# Exploring a minibinder for a Halomonas DUF2622 domain-containing protein

Target sequence: MDKFIIRVVLHSADSENYERLHELMAAKRYSRQIEDVSGQIYQLPDAEYYAEKTLSAESVREEVRKLADSVVPGSFVLVTKADDISWYLQPI

Starting binder: SNMTKKEAMKKILKELKEILANGGKIKPVGQLQKKYPNAADAGQDAQDKIADYIIDRDAGKLSKEEAAKKAQKALKELEEKIKQ

Backbone model:
Amino acid sequence: MDKFIIRVVLHSADSENYERLHELMAAKRYSRQIEDVSGQIYQLPDAEYYAEKTLSAESVREEVRKLADSVVPGSFVLVTKADDISWYLQPI
Amino acid sequence: SNMTKKEAMKKILKELKEILANGGKIKPVGQLQKKYPNAADAGQDAQDKIADYIIDRDAGKLSKEEAAKKAQKALKELEEKIKQ
Repeated sequence: MDKFIIRVVLHSADSENYERLHELMAAKRYSRQIEDVSGQIYQLPDAEYYAEKTLSAESVREEVRKLADSVVPGSFVLVTKADDISWYLQPI
Repeated sequence: SNMTKKEAMKKILKELKEILANGGKIKPVGQLQKKYPNAADAGQDAQDKIADYIIDRDAGKLSKEEAAKKAQKALKELEEKIKQ
């Protein structure tokens, strides 16, 4: 099980496009939230997601690219397999 | 709660059936993914498969009938895993 941070940019998208993306991503277990060791949940920046997958970064990229493409064609996707993650974000 | 993996799979099965009976919308599938974080791999696999079929149906890649057939097969597979 590897940890991933994913960034998606939808071209010329409105808020409804991003809401649809969030729904599709949640259904495939990509979260807009991240949890620290104490159990505190934090809100990730807009269009960033956290996932734990037994996939390569390339496979995660292709899965997310297809989801994003179904909302707005030609969107950009960046996937990072994280060794360590640190943040200063809004707690929920 | 201190729910067993088998109990979590049974609840996932019940909720997936309810989602499909109520129009098979994608948003409830995403909400379900958060309810049972300690589910066994079989429960997660069923949720992921049904999400895929709903997404493909909504994108026009699968007919409503084909997506329903694939979803029922995934539910049956989960039922079989629960019996093991």

Every structure and outcome here is a model's prediction rather than an experimental measurement.

## Round 1: lysine 27 to arginine, valine 29 to isoleucine

Do these substitutions make the binder less sticky?

Prediction: No, it is about equally sticky, and the parent sequence stays.

In binder helix 2, Arg27 adds a salt bridge to target Glu23, and Ile29 sits more snugly against target Ala27. Losses elsewhere, including binder Gln33's hydrogen bond to that alanine's backbone, may offset these gains.

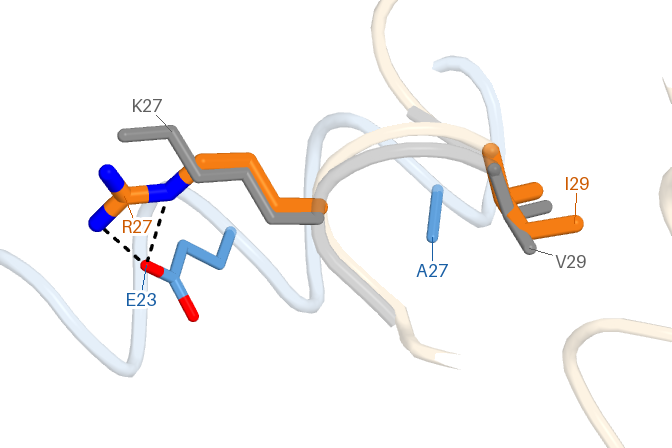
Lysine 27 to arginine and valine 29 to isoleucine, with old side chains gray, new ones orange, and target Glu23 and Ala27 blue. Each close-up shows one of several predicted models, with close polar atoms joined by dashes; the text follows the consensus of the predictions, so the two can differ.

## Round 2: aspartate 58 to glycine, leucine 78 to phenylalanine

Does this pair sacrifice binding strength?

Prediction: Yes, a great deal of it.

The binder can no longer be placed reliably. Glycine removes the carboxylate that paired with target Arg20 and may loosen binder helix 3. Position 78, in helix 4, had no stable target contact, but phenylalanine might disturb the fold.

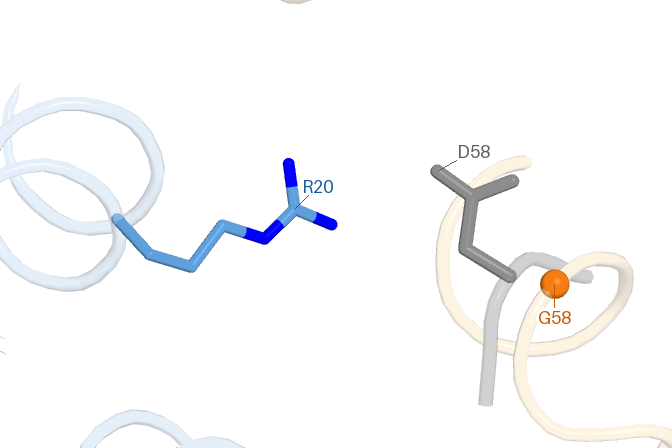
Aspartate 58 to glycine, overlaid on the parent pose near target Arg20.

## Round 3: isoleucine 26 to leucine, alanine 51 to leucine

Which way do these leucines shift affinity?

Prediction: Sharply downward.

The original residues, in binder helices 2 and 3, both rest against target Ala27, with Ile26 also meeting target Leu24. No convincing complex forms afterward, perhaps because this close fit cannot accommodate different branching or extra bulk.

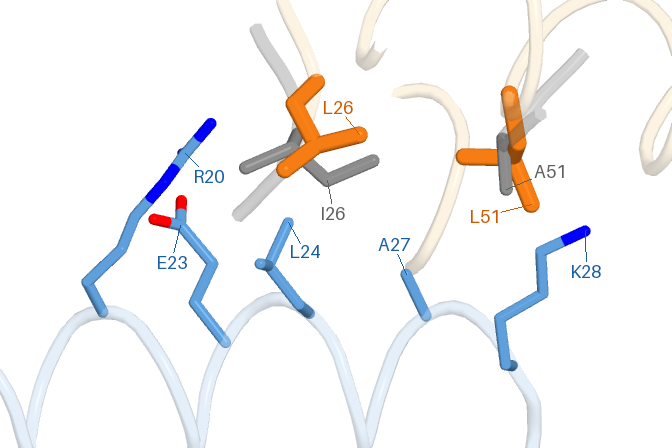
Isoleucine 26 to leucine and alanine 51 to leucine near target Leu24 and Ala27.

## Round 4: isoleucine 26 to arginine, aspartate 58 to tryptophan

How is the thermodynamic favourability of binding affected?

Prediction: It falls steeply.

Arginine brings charge to a helix 2 position facing nonpolar target Leu24 and Ala27, while tryptophan removes helix 3's salt bridge to target Arg20. Either could explain why the binder's placement becomes uncertain.

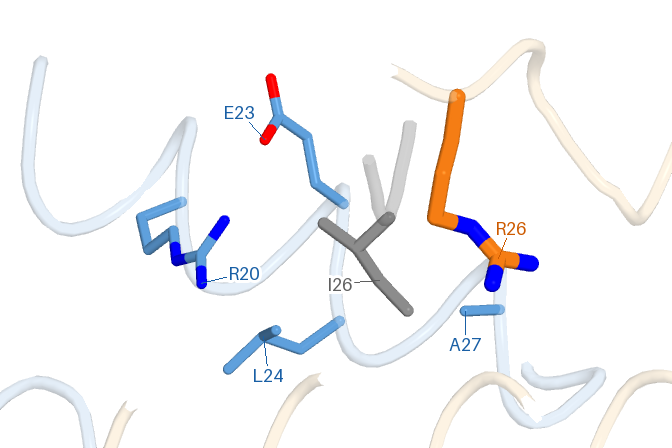
Isoleucine 26 to arginine, overlaid on the parent pose near target Leu24 and Ala27.

## Round 5: valine 29 to leucine, isoleucine 55 to proline

Is this pair beneficial, detrimental or neutral?

Prediction: Strongly detrimental.

Binder Ile55 lies against target Lys28 and Leu67 in the parent, but the variant has no dependable bound structure. Proline lacks a backbone hydrogen-bond donor and may kink helix 3, though the leucine in helix 2 could contribute.

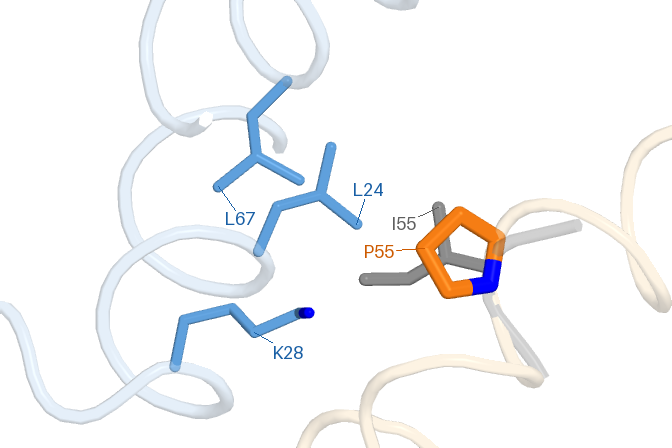
Isoleucine 55 to proline near target Leu24, Lys28 and Leu67.

## Round 6: lysine 34 to glutamate, aspartate 48 to serine

Should we expect binding to stay intact or change?

Prediction: It changes for the better, and this becomes the parent sequence.

In helix 3, position 48 trades a salt bridge with target Arg29 for hydrogen bonds and packing with target Lys28. Binder Gln33 now bonds to Arg29's backbone. These gains may outweigh the losses, which include binder Asp58's bridge to target Arg20. Position 34, in helix 2, makes no lasting contact either way.

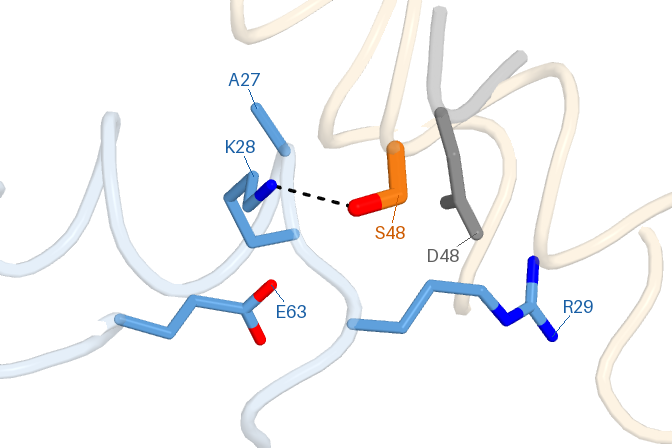
Aspartate 48 to serine near target Lys28 and Arg29.

## Round 7: valine 29 to phenylalanine, isoleucine 55 to glutamate

Is this variant less sticky toward the target?

Prediction: Yes, far less sticky.

In the parent, binder Val29 meets target Ala27 and binder Ile55 meets target Leu24. A bulky ring and a charge probably suit these nonpolar spots poorly, and no clear binding arrangement emerges.

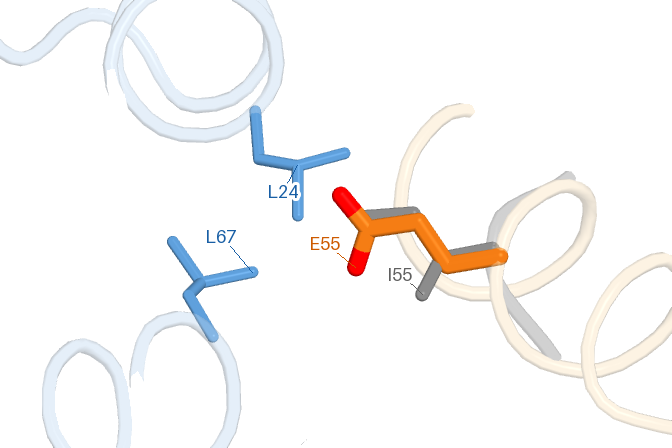
Isoleucine 55 to glutamate, overlaid on the parent pose near target Leu24 and Leu67.

## Round 8: asparagine 38 to histidine, serine 48 to leucine

Do these substitutions cost binding strength?

Prediction: No, strength improves, and both are carried forward.

From a binder loop, His38 hydrogen-bonds to target Glu35, where asparagine had no consistent partner. Leu48 gives up serine's hydrogen bonds but lies against target Lys28 and Arg29, whose long hydrocarbon stems can suit a nonpolar neighbour. Either substitution could drive the gain.

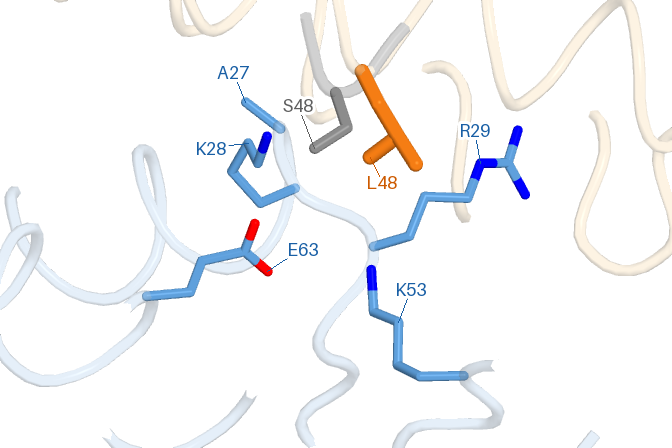
Serine 48 to leucine near target Lys28 and Arg29.

## Round 9: lysine 11 to glutamine, glutamine 33 to asparagine

In which direction does affinity move?

Prediction: Neither; it is likely about unchanged, so the parent sequence stays.

In helix 2, the shorter Asn33 keeps a hydrogen bond to target Arg29 and swaps packing against target Ser31 for a bond to target Ala26's backbone, apparently an even trade. Position 11, in helix 1, remains without a regular target partner.

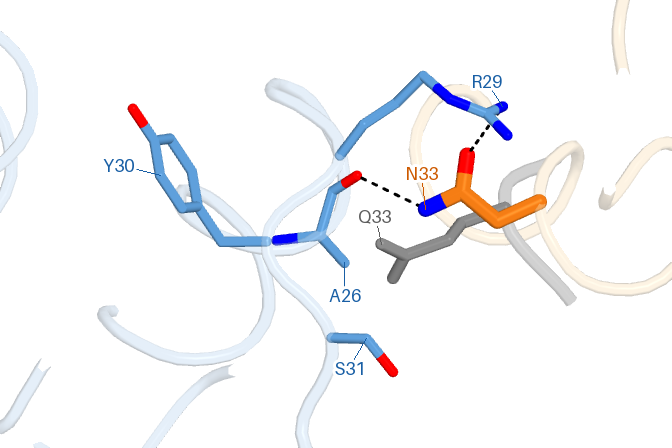
Glutamine 33 to asparagine near target Ala26, Arg29 and Ser31.

## Round 10: histidine 38 to tyrosine, leucine 48 to tyrosine

What do two tyrosines do to the favourability of binding?

Prediction: It goes far down.

Binder Tyr38 loses the bond to target Glu35 and only grazes the surface, while nearby Tyr36 loses its backbone bond to target Arg29. Binder Tyr48 retains leucine's partners and adds a hydrogen bond to target Glu63, making the loop the likelier problem.

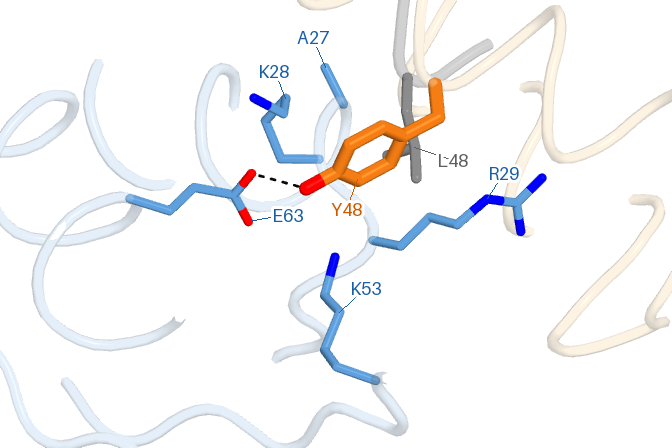
Leucine 48 to tyrosine near target Lys28, Arg29 and Glu63.

## Round 11: glycine 43 to serine, glutamine 47 to methionine

Which label fits: beneficial, detrimental or neutral?

Prediction: Beneficial, and both join the parent sequence.

Contacts at these helix 3 positions don't explain it. Position 43 still has no steady partner, and Met47 merely brushes target Ala27 and Arg29, where glutamine made hydrogen bonds. The benefit may be indirect: binder Gln33 gains contacts with target Ala26 and Ala27, and replacing glycine can stabilize a helix.

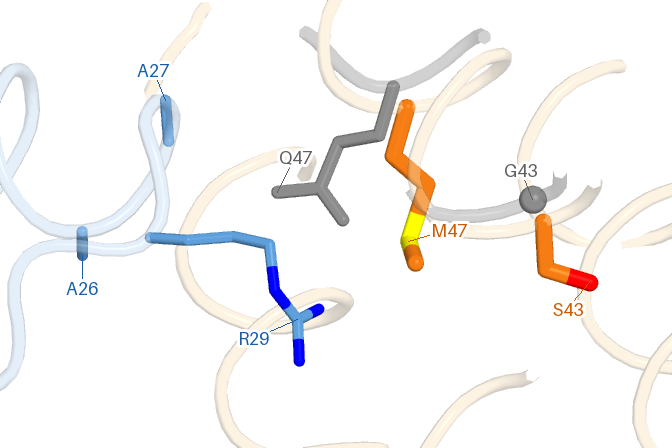
Glycine 43 to serine and glutamine 47 to methionine near target Ala26, Ala27 and Arg29.

## Round 12: glutamate 34 to arginine, aspartate 52 to alanine

Does this pair leave binding intact or change it?

Prediction: It changes it, much for the worse.

Alanine removes helix 3's salt bridge to target Lys28. Arginine reverses the charge at binder position 34, which now touches target Ala26 in the parent. With no trustworthy placement for the variant, the lost bridge is only a plausible cause.

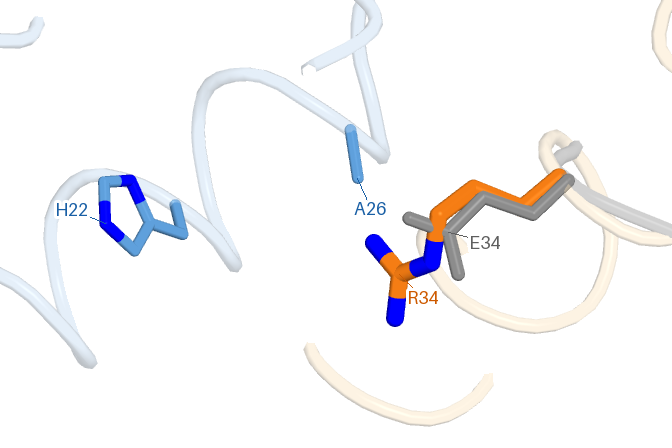
Glutamate 34 to arginine, overlaid on the parent pose near target His22 and Ala26.

## Round 13: valine 29 to leucine, histidine 38 to asparagine

Does the binder lose stickiness?

Prediction: Yes, it is less sticky.

Binder Leu29 loses valine's contact with target Ala27. Asn38 drops the hydrogen bond to target Glu35 and only skims target Arg29. Both losses may matter.

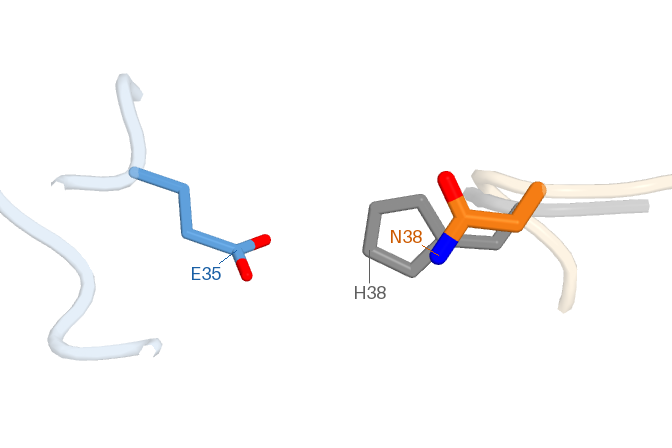
Histidine 38 to asparagine near target Glu35.

## Round 14: proline 37 to aspartate, aspartate 52 to glutamate

Is binding strength sacrificed here?

Prediction: Yes, heavily.

The variant finds no reliable position. Binder Pro37 bonds through its backbone to target Arg29, and its rigidity may shape the loop. Glutamate keeps Asp52's charge, but its extra length could misalign the bridge to target Lys28.

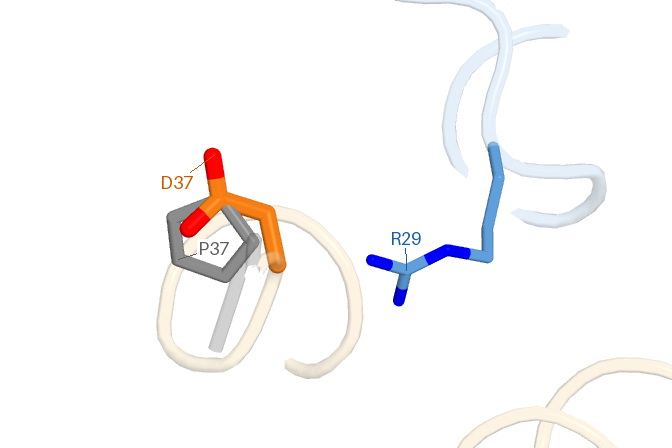
Proline 37 to aspartate, overlaid on the parent pose near target Arg29.

## Round 15: valine 29 to leucine, glutamine 44 to serine

Which way does this pair push affinity?

Prediction: Downward; affinity likely drops.

In helix 3, Gln44 lies along target Arg29 and hydrogen-bonds to it, whereas the shorter serine scarcely reaches. Leucine again makes poorer contact with target Ala27, so the blame may be shared.

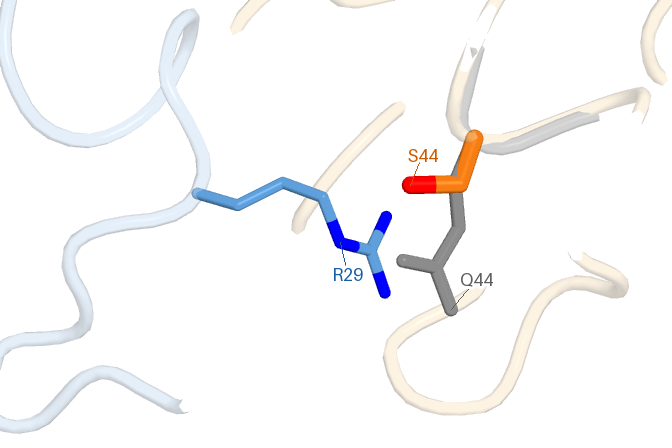
Glutamine 44 to serine near target Arg29.

## Round 16: valine 29 to tryptophan, histidine 38 to asparagine

How does the favourability of binding respond?

Prediction: It drops sharply.

Asn38 again misses target Glu35. Trp29 still touches target Ala27, but binder Gln33 loses packing against target Ala26 and Ala27 and its bond to Arg29. The milder round 13 variant differs only at position 29, suggesting that tryptophan's bulk causes the extra damage.

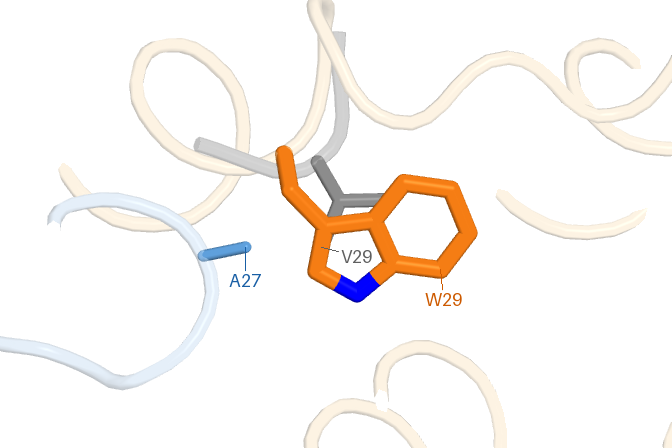
Valine 29 to tryptophan near target Ala27.

## What this target wants

The best design comes from round 11 and is predicted to bind far better than the start. It carries Glu34, His38, Ser43, Met47 and Leu48, and its interface is modelled with confidence.

Final binder: SNMTKKEAMKKILKELKEILANGGKIKPVGQLQEKYPHAADASQDAMLKIADYIIDRDAGKLSKEEAAKKAQKALKELEEKIKQ

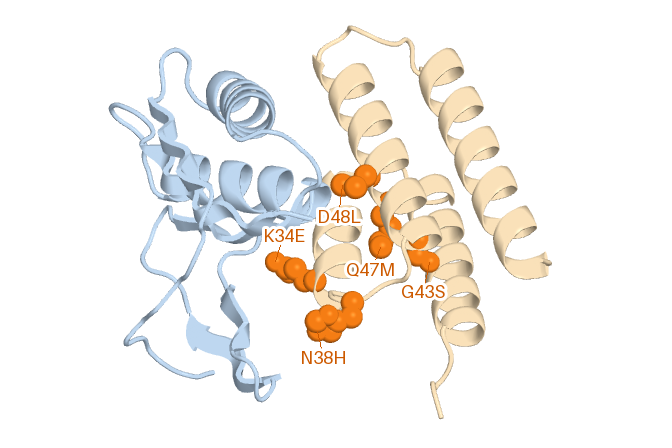
The final complex, with the target pale blue, the binder pale orange, and side chains that differ from the start as orange spheres.

Because substitutions come in pairs, individual preferences are inferences. Against target Leu24 and Ala27, the predictions favor a closely fitted nonpolar patch of binder Ile26, Val29, Ala51 and Ile55, with isoleucine apparently tolerated at 29.

Around target Lys28 and Arg29, they favor binder Leu48 along the hydrocarbon stems and a short acid, Asp52, paired with the lysine. The arginine takes hydrogen bonds from binder amides at 33 and 44 and from the backbone of Tyr36 and Pro37, while binder His38 reaches target Glu35.

The predictions argue against leucine or aromatics at binder position 29, charge or extra bulk in the nonpolar patch, and proline at 55. They also favor leaving Pro37, His38, Gln44 and Asp52 in place.